Scientist: How does an antibody grip a site made mostly of loops, where acidic side chains lie among a few hydrophobic ones? The target is a ferredoxin family protein from Acidobacteriota.

Target sequence: MANPKIPREKVPWFPTVNYDACIHDRECINFCKNNVFDWNEALDVPEVVNPYNCVLGCDACKQICPSEAISFPSREELRAVVRRLSMEHREAGAEDTARP

Starting Fv: VH: QVQLTESGPGLVAPSQSLSITCTVSGFSLTKHWVHWVRQPPGKGLEWLVVIRRKGRADYNSALKSRLSISKDNSKSQVFLKMNSLQTDDTAMYYCARISSMDYWGQGTTLTVSS VL: DIELTQSPATLSVTPGDSVSLSCRASQSVRSSLHWYQQKSHESPRLLIKYASELVSGIPSRFSGSGSGTDFTLSINSVETEDFGMYFCQQHHGHRYTFGGGTKLEIK

Predicted complex (target, then binder):
């Protein structure tokens, strides 16, 4: 899906939690193997603490959430961002090569 | 320190309405959900309703036609109304916070009797 | 409409016995299942959250297990202060229900 030369942190693919919809079942934090979430005990909610640990294109936590409280950008939005960043990376490399 | 305290009328006649208040401290109603739960004498616990951060409520479906909940975030108060009371609504009424109900009030007794 | 069935309704034991209390859900609640103790004339007290997480301040003789539909609260070596009612509660899918309770009483 993504070009491996693009740094992960430049691609804004990670979950967003709607705290009014979340029923506090902890399914997202228990499910995710990549430690994207941590539990905020004071507020009793999941927090996205490691957004860039989320695997590009993965939205499995959205599907497991029983209250549909988790959202992601569309896959079309993801593809568009990756295309744009890939073009910017190639343009930056082409400019550096042309300069010497 | 988290606290919840219920207050209500104690004794109400049949067919009248219940109005009870949960006053909270040590946490914000803009960030935590509050539930009402009742317990008839010698019986189990029955969940009634929850009010969410932004004021949306989810009701026990069997009681929904008789219940309403609201809150005043600035006063840290949650309000429960129950209409058309009958003697079998006699119970201890508790408020509790969050889905795992980690804190409960001490409860307020409602007796429905003539 | 998730029903929780607790069994047995009453459990008579001698202090020092180890016991298990059952809570069965009519459909999967995954891990959104909590256990409460209620002593006479007191509010319920949370013991175990999310099936197996012991709440801070609760004695380690209490433990919880299970997921989905079958859950167990275990008390290793019951002490005299443990007698009372025990309730399970679920919150899967916007529905909040309690089990009917198990009374733990002295034999």
């Amino acid at each position: 899906m993504a070009n491996p030369k693009i740094p992960r942190e430049k691609v804004p693919w990670f979950p967003t939690v709607n705290y009014d919809a979340c029923i506090h079942d902890r399914e997202c934090i228990n499910f995710c193997k990549n430690n994207v979430f941590d539990w905020n005990e004071a507020l009793d909610v999941p927090e996205v603490v490691n957004p860039y640990n989320c695997v590009l294109g993965c939205d499995a936590c959205k599907q497991i959430c029983p209250s549909e409280a988790i959202s992601f950008p569309s896959r079309e939005e993801l593809r568009a961002v990756v295309r744009r960043l890939s073009m910017e990376h190639r343009e930056a490399g082409a400019e550096d090569t042309a300069r010497p | 320190q988290v606290q919840l305290t219920e207050s209500g009328p104690g004794l109400v006649a049949p067919s009248q309405s219940l109005s009870i208040t949960c006053t909270v401290s040590g946490f914000s109603l803009t960030k935590h959900w509050v539930h009402w739960v009742r317990q008839p004498p010698g019986k189990g616990l029955e969940w009634l309703v929850v009010i969410r951060r932004k004021g949306r409520a989810d009701y026990n479906s069997a009681l929904k036609s008789r219940l309403s909940i609201s809150k005043d975030n600035s006063k840290s108060q949650v309000f429960l109304k129950m209409n058309s009371l009958q003697t079998d609504d006699t119970a201890m009424y508790y408020c509790a916070r969050i889905s795992s109900m980690d804190y409960w009030g001490q409860g307020t007794t409602l007796t429905v009797s003539s | 409409d998730i029903e929780l069935t607790q069994s047995p309704a009453t459990l008579s034991v001698t202090p020092g016995d180890s016991v298990s209390l059952s809570c069965r859900a009519s459909q999967s609640v995954r891990s959104s299942l909590h256990w409460y103790q209620q002593k006479s004339h007191e509010s319920p007290r949370l013991l175990i959250k999310y099936a197996s997480e012991l709440v801070s301040g609760i004695p380690s003789r209490f433990s919880g297990s299970g997921s989905g539909t079958d859950f167990t609260l275990s008390i290793n070596s019951v002490e005299t202060e443990d007698f009372g009612m025990y309730f399970c509660q679920q919150h899967h899918g916007h529905r909040y229900t309690f089990g009917g309770g198990t009374k733990l009483e002295i034999k």

Colleague: Every structure and outcome here is computed, and none rests on a binding measurement. Numbering is sequential along each chain. Binder residues carry VH or VL, and unlabelled residues are the target's.

Scientist: Take VH R52L + VL H94T. VH R52, in CDR-H2, hydrogen-bonds to the D20 backbone, and VL H94, in CDR-L3, rests against I23 and S67.

Colleague: The mutant is a poorer predicted binder, with no reliable pose. Leucine's side chain cannot donate that hydrogen bond and threonine has less reach, so either could contribute.

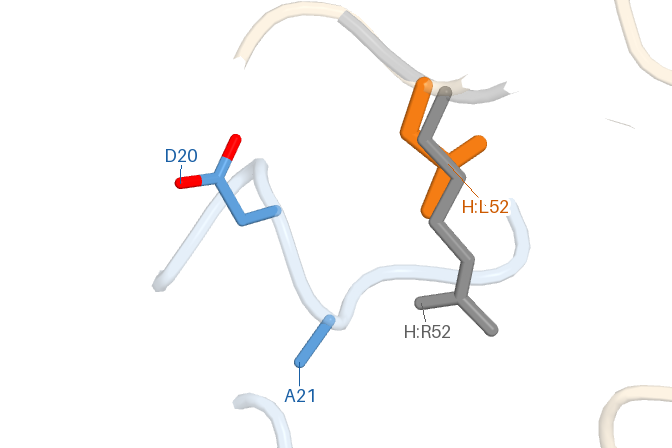
VH R52L near target D20 and A21, with the old side chain gray, the new one orange and target residues blue. Here and below, any dashes link polar atoms that lie close in one sampled model; the text counts only contacts that most of the models share.

Scientist: What about VH W33E + VL Y50D? VH W33, in CDR-H1, covers C22, I23 and H24. VL Y50, in CDR-L2, lies along H24, D25 and R26 and bonds to the H24 backbone.

Colleague: That is a large predicted loss, and no trustworthy pose emerges. Trading two rings for carboxylates probably costs packing while adding negative charge near an acidic surface.

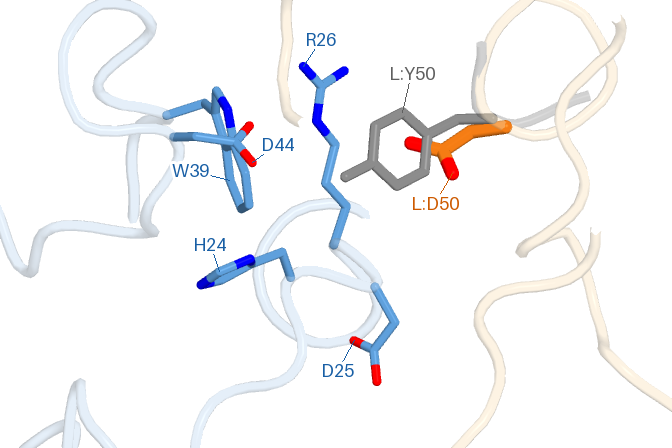
VL Y50D, laid onto the earlier pose, with target H24, D25, R26, W39 and D44.

Scientist: And VH K54S + VH S100K? VH K54 packs against D20 and bonds to it through its own backbone. VH S100, in CDR-H3, has no consistent contact.

Colleague: Predicted binding is stronger, so this becomes the parent sequence. VH S54 keeps the backbone bond and adds a side-chain bond to D20, while VH K100 forms a salt bridge with D44. The positive charge seems better placed, though the edits share the credit.

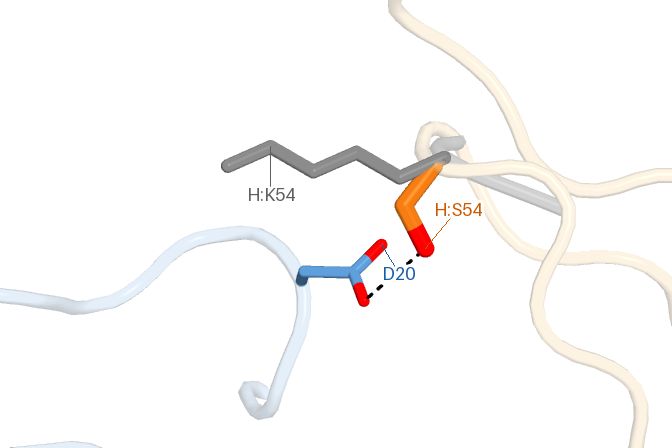
VH K54S beside target D20.

Scientist: Then VH W33L + VH I98K? The tryptophan spans C22 to H24, and the CDR-H3 isoleucine leans on D44.

Colleague: The pair is computed to be favorable and joins the parent sequence. VH L33 touches only H24, so the broad ring is dispensable here. VH K98 still packs against D44 and reaches E41 with a salt bridge and a bond to its backbone. Pairing another carboxylate plausibly helps.

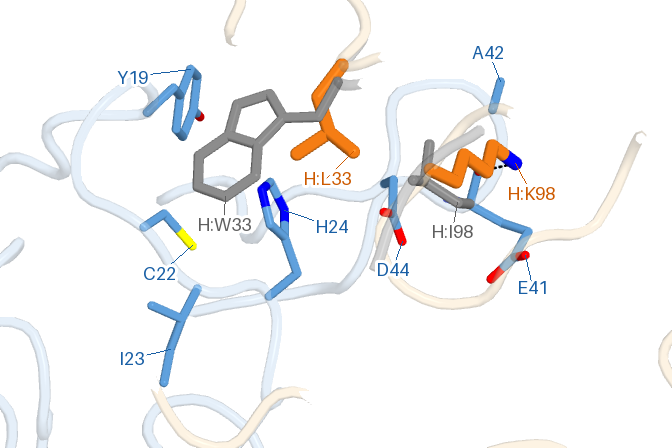
VH W33L + VH I98K among target Y19, C22, I23, H24, E41, A42 and D44.

Scientist: How does VL R30P + VL S32D fare? In CDR-L1, VL R30 lies against E27 and bonds to the I64 backbone, while VL S32 grazes D25.

Colleague: It is predicted to bind more weakly than the parent sequence. Proline makes no lasting contact, and the aspartate presses against D25. Lost anchoring and charge repulsion are both plausible causes.

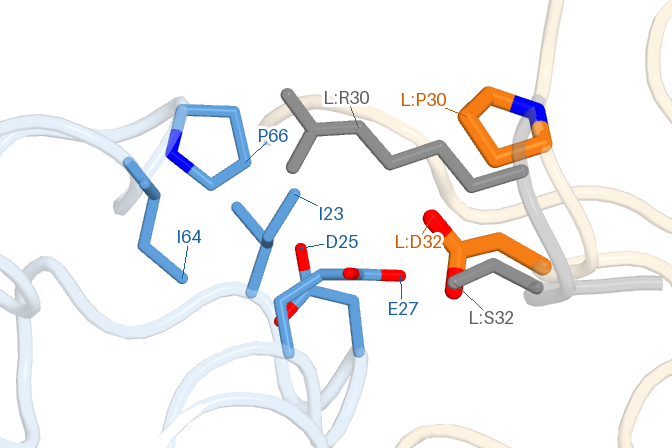
VL R30P + VL S32D with target I23, D25, E27, I64 and P66.

Scientist: Consider VH R52D + VH S54F. The arginine now only brushes D20 and C22, while the serine bonds to D20 through backbone and side chain.

Colleague: Predicted binding is far weaker, and the pose is uncertain. Aspartate may repel D20, and phenylalanine replaces a bonding hydroxyl with a bulky ring.

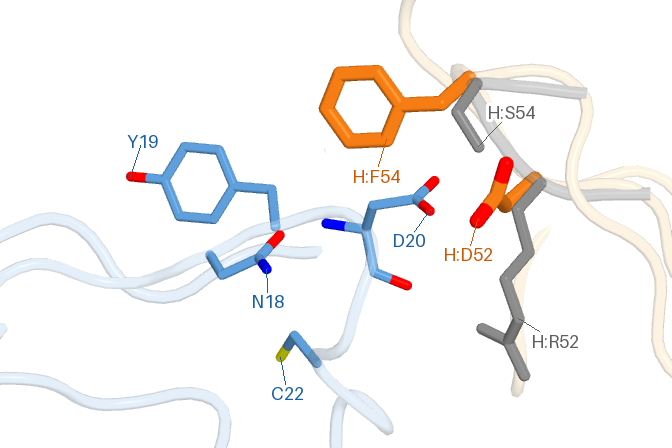
VH R52D + VH S54F, laid onto the earlier pose, with target N18, Y19, D20 and C22.

Scientist: What of VH S99T + VH K100Y? VH S99 sits against H24 and bonds twice to D44, and VH K100 now bridges both E41 and D44.

Colleague: These edits are computed to be strongly unfavorable. Threonine keeps the H24 contact but neither bond. Tyrosine packs against D44 and bonds to it, but has no charge to offer. Losing both salt bridges probably matters, although threonine's branching could also disturb the loop.

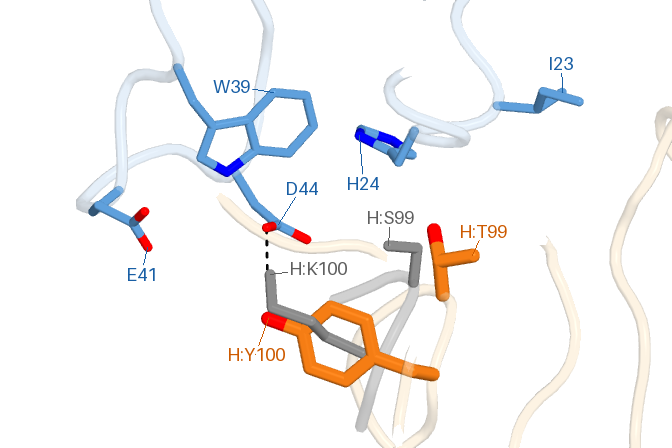
VH S99T + VH K100Y with target I23, H24, W39, E41 and D44.

Scientist: And VH H32L + VH R56K? The CDR-H1 histidine touches L43 and bonds to the A42 backbone. The CDR-H2 arginine holds D20 by a salt bridge and a bond to its backbone.

Colleague: This is a predicted gain, and both edits enter the parent sequence. VH L32 keeps only the L43 packing. VH K56 hardly reaches D20, but VH R52 takes over both interactions. Leucine may suit its hydrophobic neighbor, and one arginine may suffice at D20.

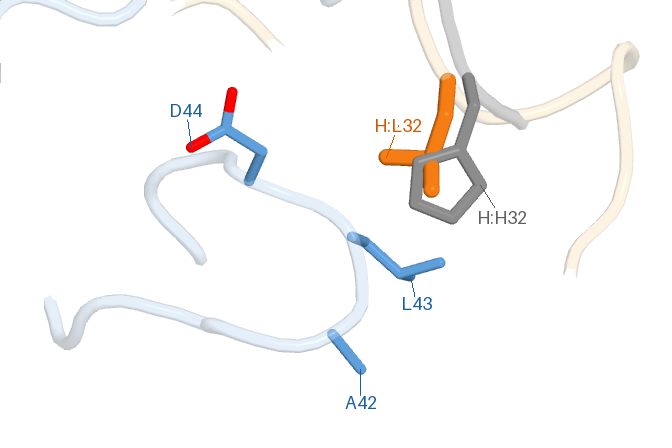
VH H32L beside target A42, L43 and D44.

Scientist: Suppose we take VH L32E + VH R53Q. The leucine meets L43, and the arginine lies across Y19 and D20.

Colleague: The mutant is a poorer predicted binder. Both new side chains only skim the target, and VH K98 and VH K100 lose their salt bridges to E41. Glutamate probably suits L43 badly, and glutamine removes a positive charge beside D20.

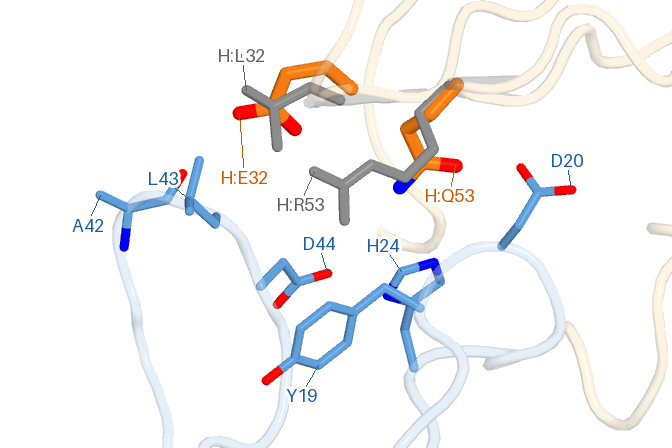
VH L32E + VH R53Q with target Y19, D20, H24, A42, L43 and D44.

Scientist: How about VH L33F + VH R53D? VH L33 now scarcely meets H24, and VH R53 rests on Y19 and D20.

Colleague: Predicted binding is weaker. Phenylalanine packs against H24, but aspartate gives up the arginine's packing and puts like charge beside D20. That likely outweighs anything the ring adds.

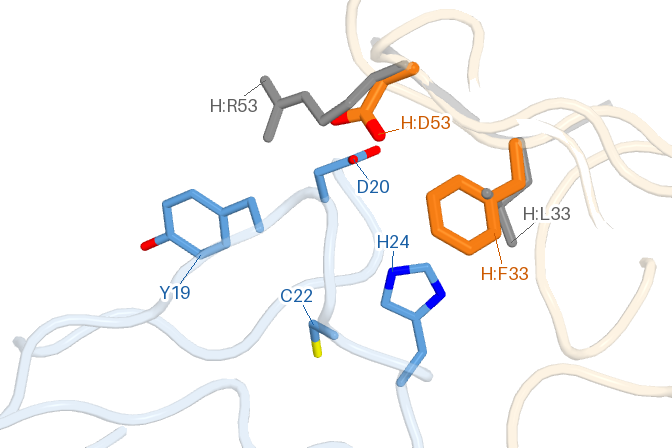
VH L33F + VH R53D with target Y19, D20, C22 and H24.

Scientist: And VL K49H + VL H91R? The framework lysine pairs with E41, and the CDR-L3 histidine bonds to the I23 backbone.

Colleague: Predicted binding is about the same, so the parent sequence stays. VL H49 loses the salt bridge, while VL R91 keeps the bond and adds packing against I23. The effects may cancel, or both may be small.

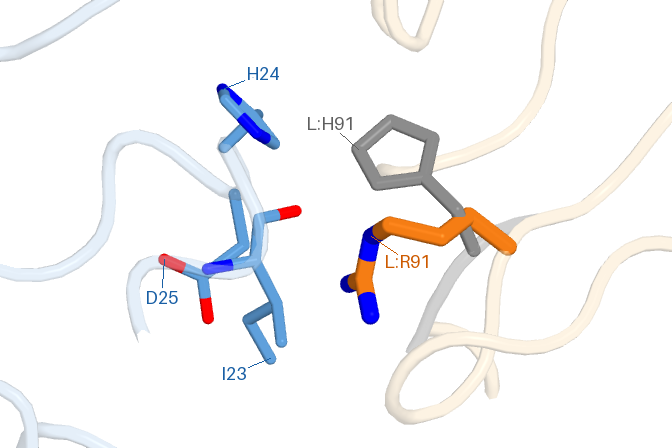
VL H91R with target I23, H24 and D25.

Scientist: What happens with VH S54A + VH S99F? The first serine bonds to D20, and the second bonds to D44 and touches H24.

Colleague: The mutant is predicted to bind much more weakly. Alanine hardly touches D20, and phenylalanine lies against I23 and H24 with no bond to D44. VH R52 also loses its salt bridge. The ring may be too large for this spot.

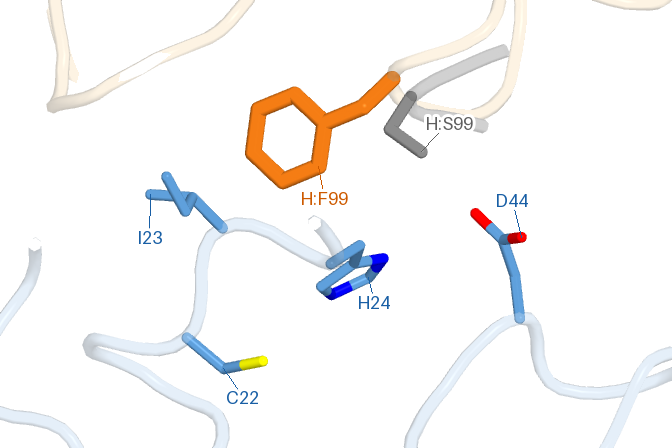
VH S99F with target C22, I23, H24 and D44.

Scientist: Then VH S54L + VH S99A, replacing those same serines at D20 and D44?

Colleague: Predicted binding is essentially unchanged, and neither edit is kept. Leucine retains the packing and backbone bond at D20, while alanine keeps only the H24 contact. So neither hydroxyl looks essential, and small size may matter more at VH 99.

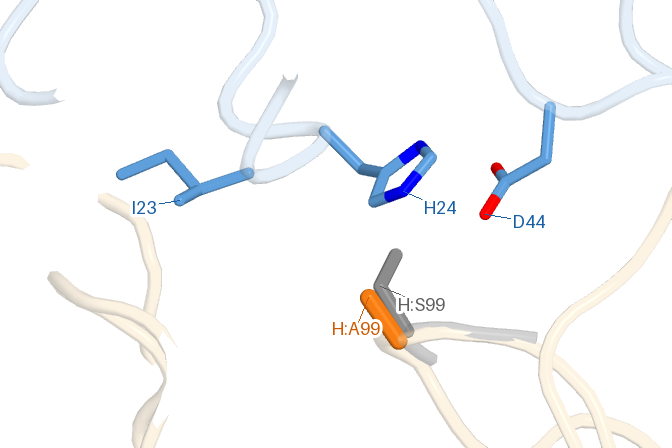
VH S99A with target I23, H24 and D44.

Scientist: And VH R53Y + VH S99K? The arginine covers Y19 and D20, and the serine contacts H24 and D44.

Colleague: Together they are computed to be unfavorable. Tyrosine keeps Y19 and bonds to D20 and H24. Lysine packs against I23 and H24 and keeps the backbone bond to D44, but forms no salt bridge, and VH K98 loses its own with E41. Positive charge apparently needs the right placement.

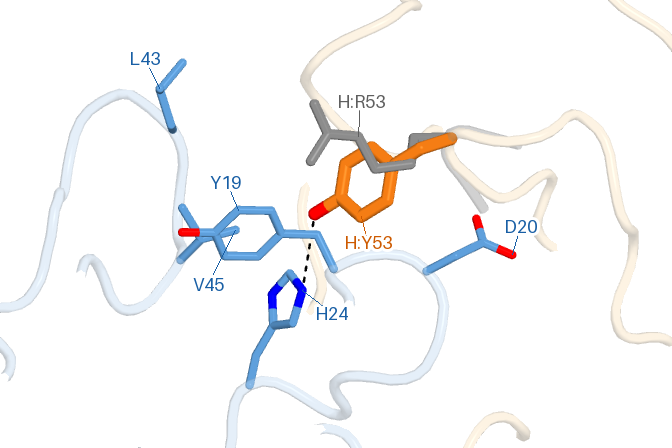
VH R53Y with target Y19, D20, H24, L43 and V45.

Scientist: What about VH L32F + VL R30H? The leucine touches L43, and the arginine contacts E27 and the I64 backbone.

Colleague: That is a predicted loss. Phenylalanine packs against A42 and L43, and histidine bonds to E27 but misses I64. The salt bridges of VH R52 and VH K98 disappear, perhaps because the fit shifts, though neither edit can be singled out.

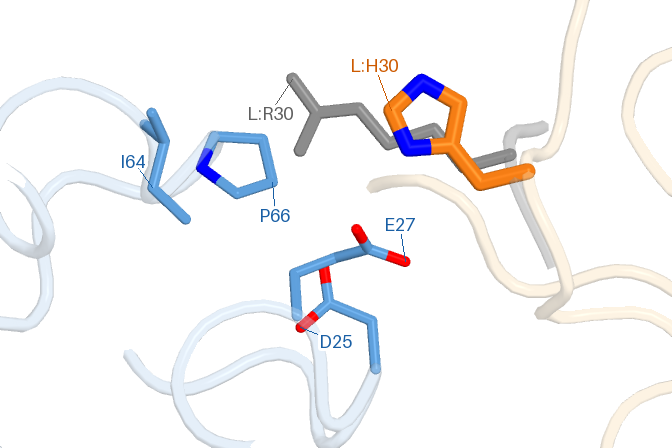
VL R30H with target D25, E27, I64 and P66.

Scientist: Take VH R53K + VL R30E. One arginine lies on Y19 and D20, the other between E27 and I64.

Colleague: It is predicted to bind more weakly. Lysine keeps Y19 but not D20. Glutamate still touches E27, placing negative charge near both it and D25. Repulsion is a likely cause, so whether lysine alone could serve remains open.

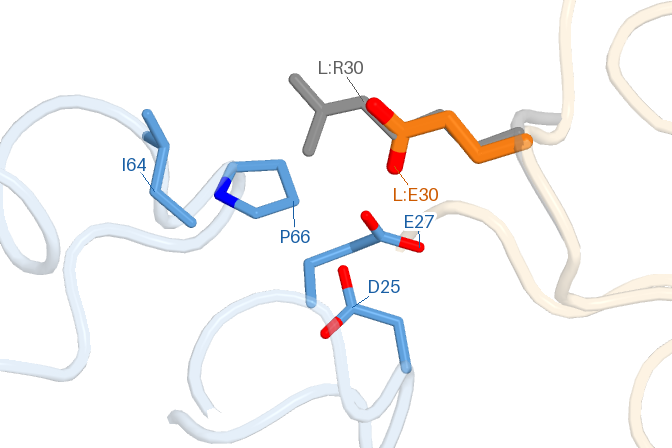
VL R30E with target D25, E27, I64 and P66.

Scientist: And VH L33N + VL K49S? The leucine grazes H24, and the lysine pairs with E41.

Colleague: There is no clear predicted change, and the parent sequence stands. Asparagine bonds to H24, while serine has no stable contact. Again the VL K49 salt bridge seems expendable, perhaps because CDR-H3 already engages E41.

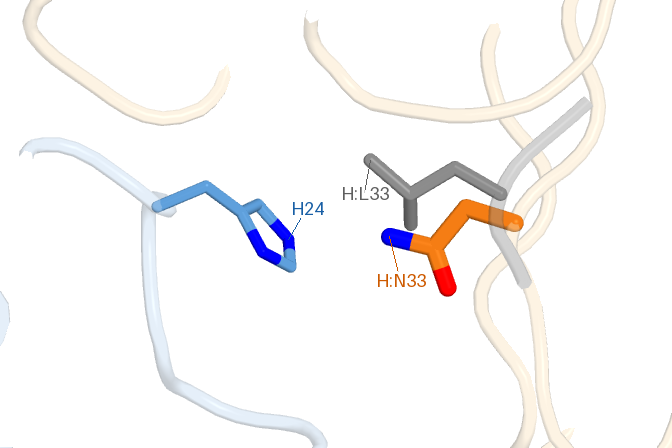
VH L33N beside target H24.

Scientist: Which design comes out best overall?

Colleague: The one carrying VH H32L + W33L + K54S + R56K + I98K + S100K, with VL unchanged. It is a far better predicted binder than the start, and its interface is modelled with confidence.

Final Fv: VH: QVQLTESGPGLVAPSQSLSITCTVSGFSLTKLLVHWVRQPPGKGLEWLVVIRRSGKADYNSALKSRLSISKDNSKSQVFLKMNSLQTDDTAMYYCARKSKMDYWGQGTTLTVSS VL: DIELTQSPATLSVTPGDSVSLSCRASQSVRSSLHWYQQKSHESPRLLIKYASELVSGIPSRFSGSGSGTDFTLSINSVETEDFGMYFCQQHHGHRYTFGGGTKLEIK

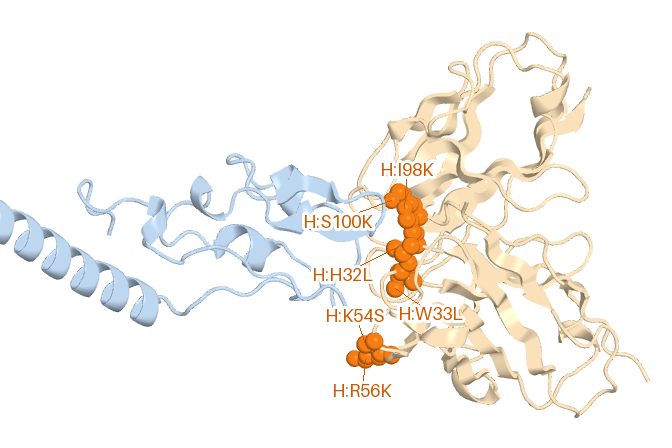
The whole final complex, with the target pale blue, the binder pale orange and side chains that differ from the start as orange spheres.

Scientist: So what does this target want from a binder?

Colleague: The predictions favor well-placed positive charge, although paired edits leave individual contributions uncertain. That means lysines at VH 98 and VH 100 for E41 and D44, arginines at VH 52 and VH 53 around D20 and Y19, and arginine at VL 30 for E27 and the I64 backbone.

They also favor leucine at VH 32 against L43 and a small residue, serine or alanine, at VH 99. Serine at VH 54 holds D20, with leucine tolerated. VL Y50 and CDR-L3 line the stretch from A21 to R26, while VH 33 and VL 49 allow some variety. The predictions disfavor new carboxylates facing this acidic site, bulk at VH 99 and edits that cost the CDR-H3 lysines their salt bridges.